The target is an acetyltransferase from Bacilli.

Target sequence: MDYVINNLLPSHEALQELYLSVGWHIYVARNKNMQLLLKNAYTYVTAWHDEQLIGLCRVISDGLTIAYIQDILIRPEFQNKGLGSHLIKDISQQLEGMRQIVLITDATSETIAFYKANQLKVLDE

Starting minibinder sequence: SRVQFGPLLVRIDELGEIESPIPVATMGKMTEEEAREMKREFRRRVKRYMREAKAEGDLDEEELEEAKFEAVEKAQLEVIRSFMRRYAAEQ

Backbone model:
């Protein structure tokens, strides 16, 4: 399955579709212009299949010390195909030199295993 | 549950108490103490935001779920901004 990862800014409508696809309805309901989620991020990456937005990761940071992975989401039909690992790899390369790259996560075994497989430590389990 | 790449939603009650573990994933040299501090601040802020959301009266089911979601999101942002300020002051 072919996809590309780049920094193209998706349309408002494409972002709505992606967030709705993962059940994040509140983001769509509360954001009149979804593009601001990415424009106001410190950095982000987007993933595309045949010009359809299929995933993204966006990050909050001061650019110096700590970065927080705010959103990482992938259309359900593209999950478990290595895309999440590729998104994290791209983001971590962009954030090289940060003191910390962090997120608060749920404790499901699947979620914890995913982050551990991508070189993140899981603390205070 | 397939939550690998969706938003992290914690299970919280009407008072903002979080019912499940919320570990910290990190790439860097964050310590267990820093992780506990981040979680403690996150829990405290979630409770505060829930109190604020209910300050004007009872919430129906939909309003309550929106308040919970907003409380989590706001707490995440404020906790990370607090750590940004802390680390900046250490330089």

All structures and outcomes described here come from computation, and no affinity has been measured.

The first mutant has leucine in place of Ala25, a binder strand residue that pairs its backbone with target Leu103 and rests against Tyr115 and Leu120. Predicted binding remains comparable, and the starting design is kept. Leucine also reaches target Ile112 and Val122, suggesting room for a larger hydrophobic group but little reward for it.

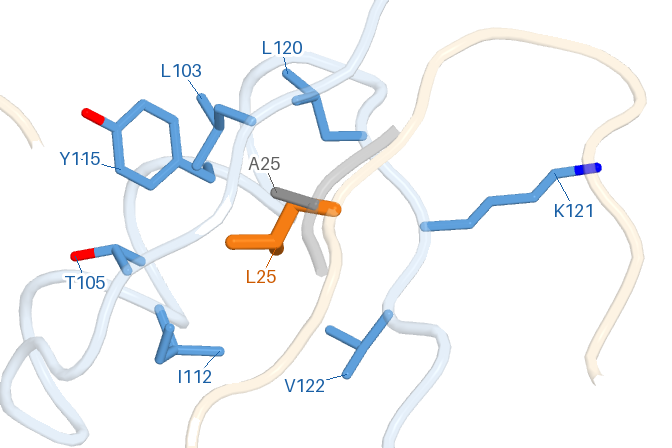
Leucine in place of binder Ala25 near target Leu103, Tyr115 and Leu120, with the old side chain gray, the new one orange and target residues blue. Here and below, any dashes link polar atoms that lie close in one sampled model; the text goes by what most predictions agree on, which may be fewer bonds.

Alanine is next put in place of binder Pro23, a loop residue that hydrogen-bonds to the backbone of target Thr105 and touches Asp106, Ala107, Val122 and Glu125. The binder is predicted to hold the target as before, and the mutation is not kept. Alanine retains only the backbone bond, so the ring's contacts seem dispensable.

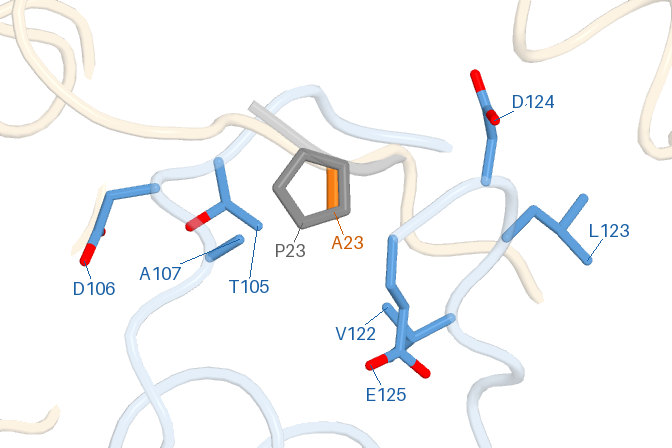
Alanine in place of binder Pro23, near target Thr105, Ala107 and Val122.

Another mutant combines tyrosine in place of binder Gly6, which grazes target Trp24 and Ile72, with asparagine in place of Ala25, beside target Leu103. The modelled complex appears less stable than the best design so far. Tyrosine makes little contact, and asparagine adds a hydrogen bond to the Leu103 backbone. A polar amide may suit these hydrophobic surroundings poorly, though losing the flexible glycine could also matter.

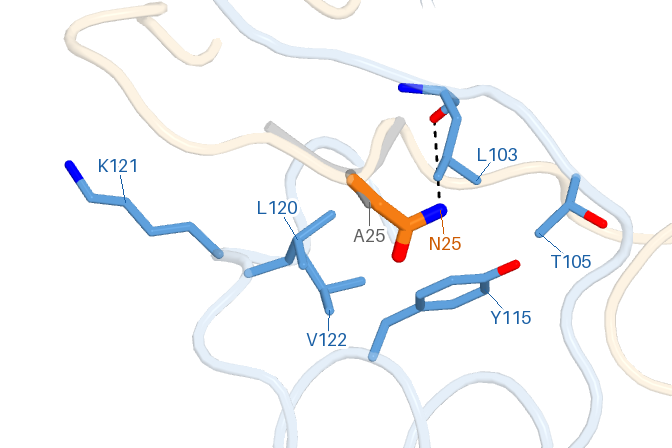
Asparagine in place of binder Ala25, near target Leu103, Tyr115 and Leu120.

Valine in place of binder Leu8, a loop residue lying on target Ile104, Thr105 and Asp106, is paired with phenylalanine in place of Ala35, which meets target Leu123 from the first helix. Predicted binding deteriorates. Valine contacts target Trp24 instead, while phenylalanine finds no partner beyond Leu123. The ring may be too bulky there, but its effect is not isolated.

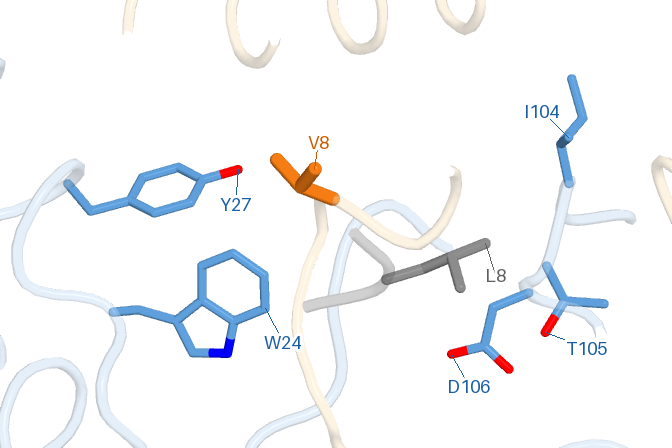
Valine in place of binder Leu8, near target Trp24 and Ile104.

Lysine in place of binder Leu8 comes with tyrosine in place of Pro23, both at sites bordering target Thr105 and Asp106. The binder is expected to bind as before, and neither mutation is retained. Lysine moves to target Trp24, while tyrosine keeps the Thr105 backbone bond and touches Ala107, Ile112 and Val122. Leu8's original contacts therefore seem not to be essential.

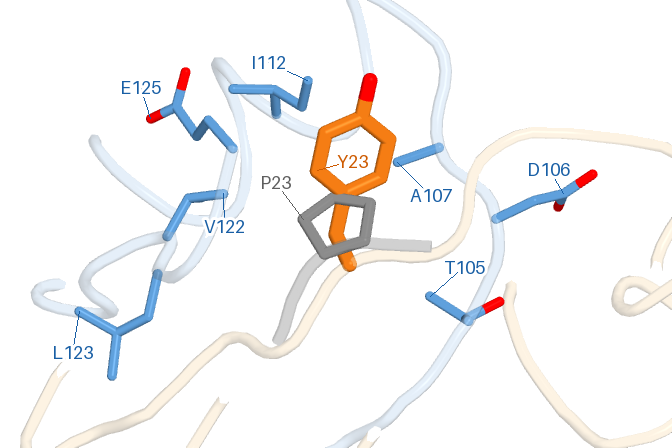
Tyrosine in place of binder Pro23, near target Ala107, Ile112 and Val122.

At the start of the binder's first helix, valine goes in place of Thr31 and asparagine in place of Glu32. Thr31 only brushes target Leu123, whereas Glu32 leans on it and hydrogen-bonds to the Asp124 backbone. The predicted complex appears far less stable than the best design so far. No reliable binding arrangement emerges, so the new contacts are unknown. Threonine followed by glutamate often stabilizes the start of a helix, and that support may be lost.

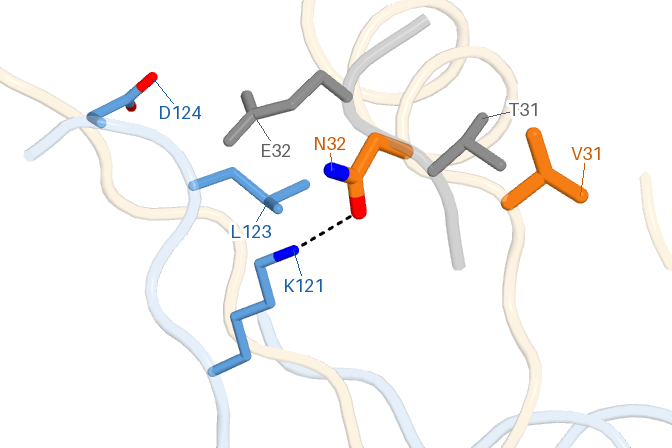
Valine and asparagine in place of binder Thr31 and Glu32, near target Leu123 and Asp124.

Glutamate in place of binder Ala25, among target Leu103, Tyr115 and Leu120, is combined with leucine in place of Phe83, which skims target Ile66 from the second helix. Predicted binding deteriorates sharply. Leucine settles against Ile66 and glutamate extends to target Val122, while binder Pro23 loses its backbone bond to target Thr105. Burying a charge without a partner is a plausible cause, consistent with the asparagine mutant, although position 83 may contribute.

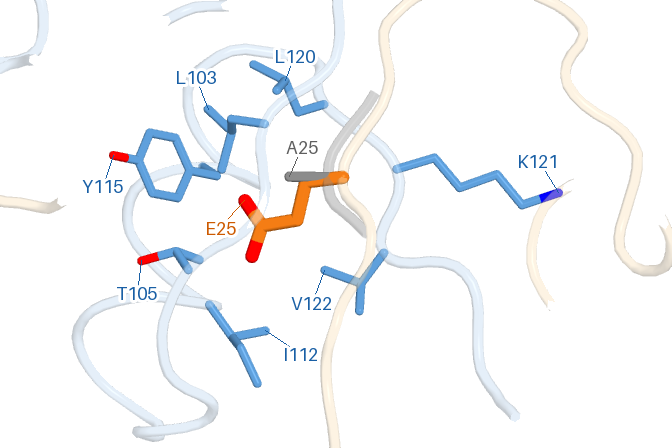
Glutamate in place of binder Ala25, near target Leu103, Leu120 and Val122.

Two binder loops change next, with lysine in place of Pro7, which touches target Trp24, and glutamate in place of Lys29, whose backbone bonds to target Gln100. The binder is predicted to bind as before, and the pair is set aside. Glutamate preserves the backbone bond. Lysine adds contact with target Tyr27 and a salt bridge to Asp71, but nearby Arg58 carries a like charge that may offset the gain.

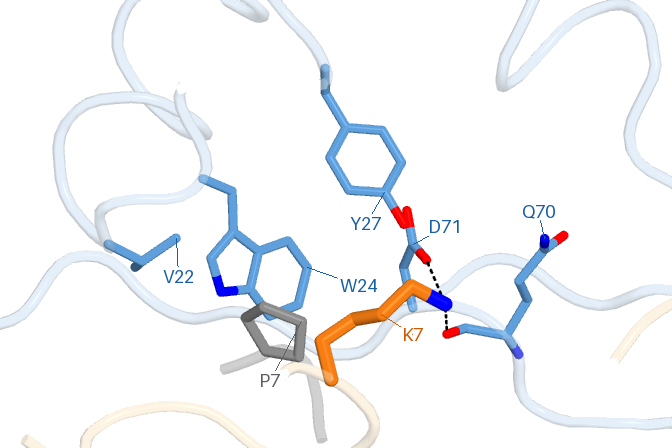
Lysine in place of binder Pro7, near target Trp24, Tyr27 and Asp71.

Isoleucine goes in place of both Val24 and Ala25, binder strand residues that pair with the backbones of target Leu123 and Leu103, respectively. The modelled complex appears as stable as the best design so far, which stays unchanged. Both pairings survive, and the side chains reach target Ile104 and Val122. As with leucine at position 25, extra hydrophobic bulk seems tolerated without being useful.

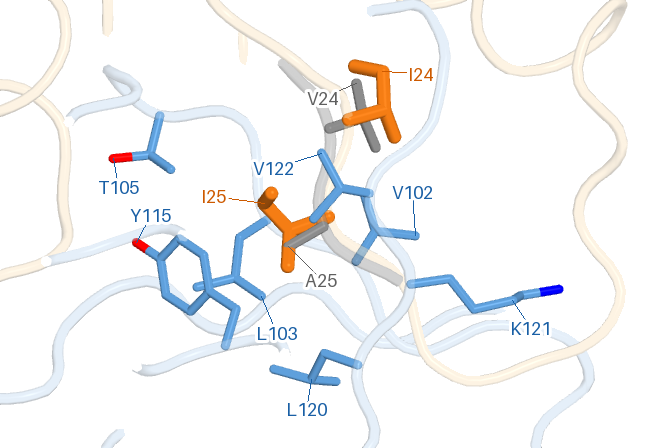
Isoleucine in place of binder Val24 and Ala25, near target Leu103 and Val122.

Leucine in place of binder Thr26 accompanies aspartate in place of Glu66. Thr26 hydrogen-bonds to target Gln100 and the Ile101 backbone and pairs with Lys121, while Glu66 lies loosely near target Ile26 and Arg30. Predicted binding deteriorates. Leucine keeps the Lys121 pairing and touches Val102 and Leu123, but loses the side-chain hydrogen bonds; aspartate remains peripheral. Leucine favors strands less than threonine, and aspartate favors helices less than glutamate, so either could be responsible.

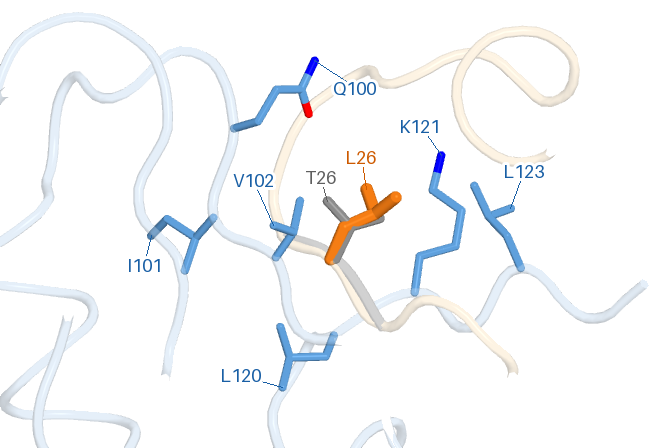
Leucine in place of binder Thr26, near target Gln100, Val102 and Lys121.

Threonine in place of binder Pro7, next to target Trp24, is tested with leucine in place of Glu73, a second-helix residue hydrogen-bonded to target Tyr27. The binder is expected to bind as before, and the mutant is not adopted. Threonine shifts to target Ile72, and leucine gives up the hydrogen bond for faint contact with Arg30 and Gln70. That bond apparently is not indispensable.

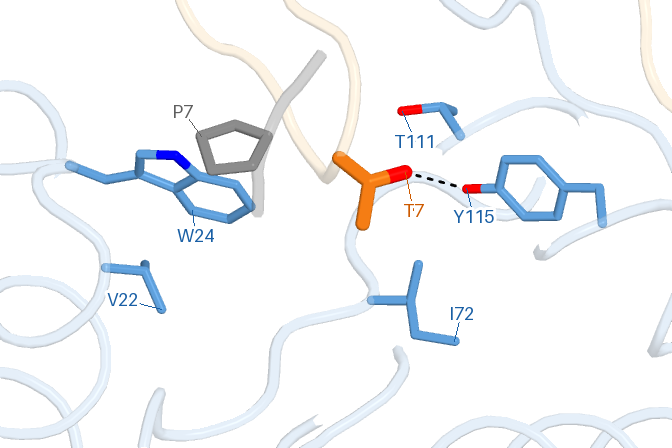
Threonine in place of binder Pro7, near target Trp24 and Ile72.

The next mutant has tryptophan in place of binder Phe5, which nestles among target Ile72, Ile74 and Phe114, and tyrosine in place of Pro7, beside target Trp24. The predicted complex appears less stable than the best design so far. Tryptophan exchanges Ile74 for Gln79, and tyrosine stays on Trp24. Since position 7 accepts other residues, a poorer fit at position 5 is plausible, though the two large rings may crowd the loop together.

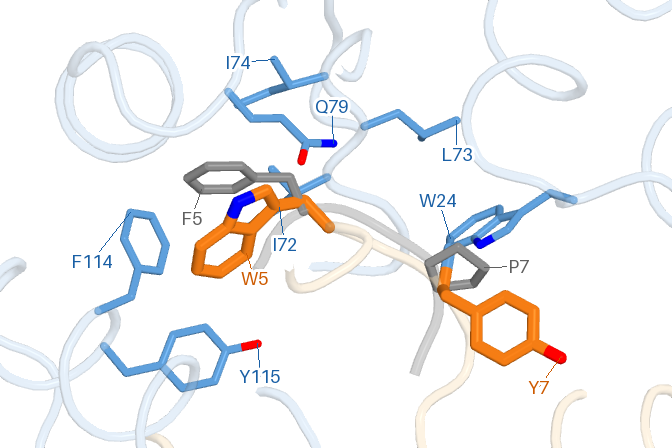
Tryptophan and tyrosine in place of binder Phe5 and Pro7, near target Trp24, Ile72 and Phe114.

Tryptophan in place of binder Met30 is paired with tyrosine in place of the terminal Gln91. Met30 lies against target Val102 and Leu123 and bonds through its backbone to Gln100, while Gln91 hardly reaches target Thr65. Predicted binding deteriorates. Tyrosine rests on Thr65, but tryptophan keeps only a contact with Gln100. The rigid indole may fit less well than flexible methionine, although it is not tested alone.

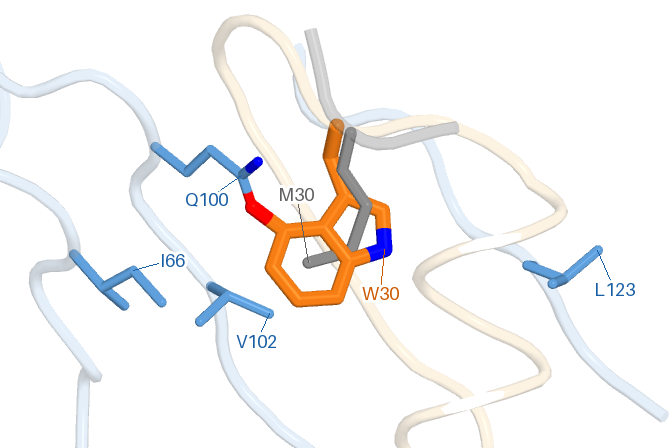
Tryptophan in place of binder Met30, near target Gln100, Val102 and Leu123.

Alanine goes in place of binder Gln4, a loop residue touching target Glu110. The binder is predicted to bind as before, and the mutation is dropped. Alanine lies instead by target Val22 and Trp24, which suggests that this end of the chain can rearrange at little cost.

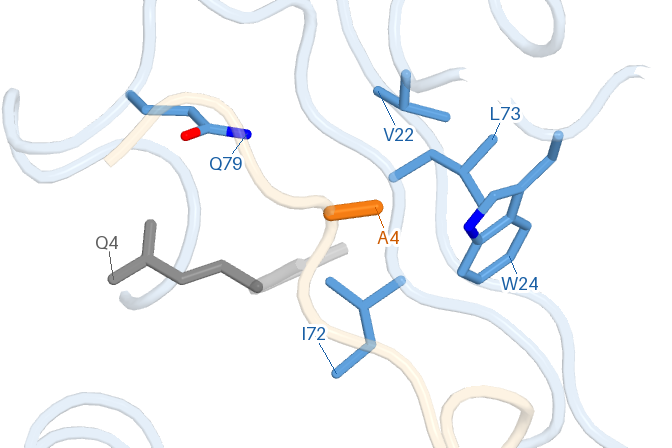
Alanine in place of binder Gln4 near target Val22 and Trp24, with the old binder laid onto the new pose.

Valine goes in place of Ile80, which faces target Tyr68 from the binder's second helix. The modelled complex appears more stable than the best design so far, and this mutant takes over that role. Valine keeps the Tyr68 contact, while binder Phe83 now sits against target Ile66 and binder Met30 against target Gln100. The shorter side chain may let the helix seat more closely.

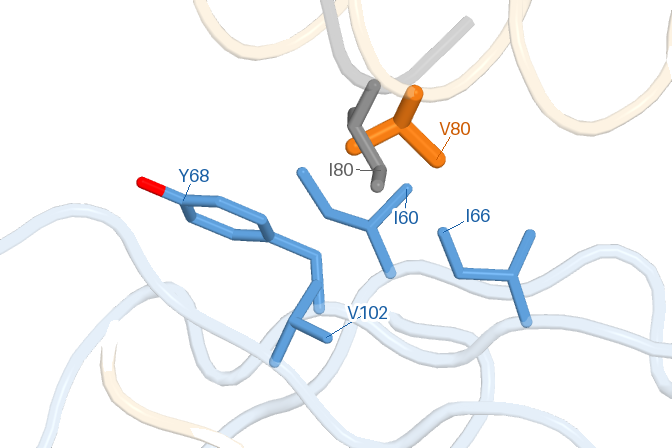
Valine in place of binder Ile80, near target Ile60, Ile66 and Tyr68.

With Val80 retained, arginine goes in place of binder Gln76, which lies along target Tyr68 and hydrogen-bonds to it. Predicted binding deteriorates. Arginine still touches Tyr68 but trades that bond for one to the target Gln70 backbone and a salt bridge with Asp71. These new interactions may not repay the lost bond and the cost of confining a long, charged side chain.

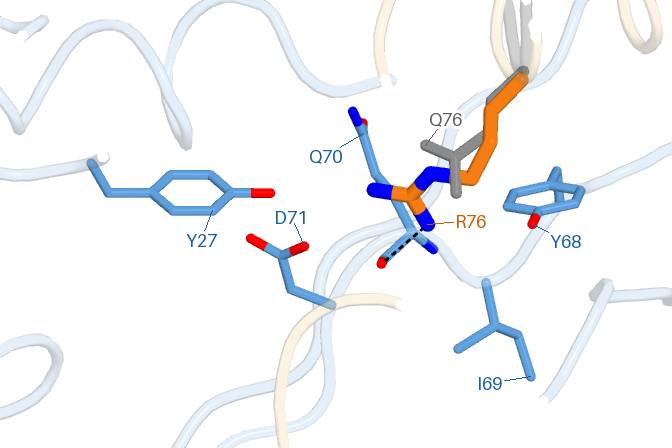
Arginine in place of binder Gln76, near target Tyr68, Gln70 and Asp71.

In the binder strand, valine goes in place of Thr26 and arginine in place of Met27. Thr26 now bonds to the backbones of target Ile101 and Lys121 and touches Val102 and Leu123; Met27 pairs with Ile101 and touches Ser92, Gln119 and Leu120. The binder is predicted to bind more tightly, and both mutations are carried forward. Valine keeps the Lys121 pairing and hydrophobic contacts, while arginine keeps the Ile101 pairing and adds hydrogen bonds to Ser92 and Gln119. Unlike leucine, valine preserves threonine's strand-favoring branched shape, and arginine may suit these polar neighbors better, but their contributions cannot be separated.

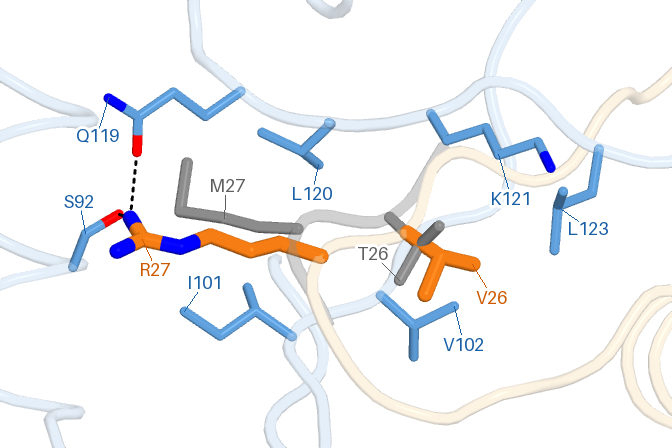
Valine and arginine in place of binder Thr26 and Met27, near target Ser92, Val102 and Gln119.

Arginine in place of binder Lys47, which has no lasting target contact, comes with phenylalanine in place of Tyr87, which touches target Thr65 and Arg99 and hydrogen-bonds to Gln100. The predicted complex appears less stable than the best design so far, so neither is kept. Arginine stays off the interface, while phenylalanine loses the hydrogen bond and the Arg99 contact. The missing hydroxyl is the likelier cause, though it is not isolated.

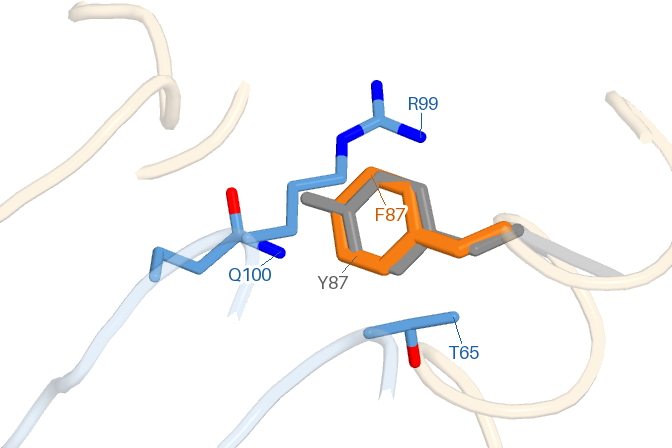
Phenylalanine in place of binder Tyr87, near target Thr65, Arg99 and Gln100.

The best design overall has valine in place of Thr26, arginine in place of Met27 and valine in place of Ile80. Its interface is modelled with confidence, and its predicted binding is far better than that of the starting design.

Final sequence: SRVQFGPLLVRIDELGEIESPIPVAVRGKMTEEEAREMKREFRRRVKRYMREAKAEGDLDEEELEEAKFEAVEKAQLEVVRSFMRRYAAEQ

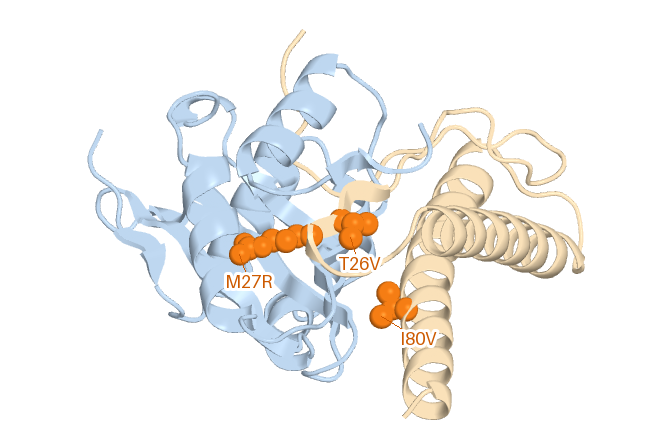
The whole final complex, with the target pale blue, the binder pale orange and side chains that differ from the start as orange spheres.

The predictions favor a binder whose residues 23 to 27 pair their backbone with target Ile101, Leu103 and Thr105 on one side and Lys121 and Leu123 on the other. This strand suits a nonpolar residue at position 25, where alanine suffices, and valine at 26 together with arginine at 27, reaching target Ser92 and Gln119. Along the binder's second helix, the favored residues are glutamine at 76 and compact valine at 80 against target Tyr68, and tyrosine at 87 bonding to target Gln100. Binder Phe5, among target Ile72, Ile74 and Phe114, and Met30, against target Val102, provide hydrophobic contacts that appear worth keeping. Binder positions 4, 7 and 23 are more permissive.

The predictions discourage arginine at binder position 76, despite its salt bridge. Less certainly, because the mutations come in pairs, they also argue against polar or charged residues at 25, tryptophan at 5 or 30, removing the hydroxyl at 87 and disturbing Thr31 and Glu32 together.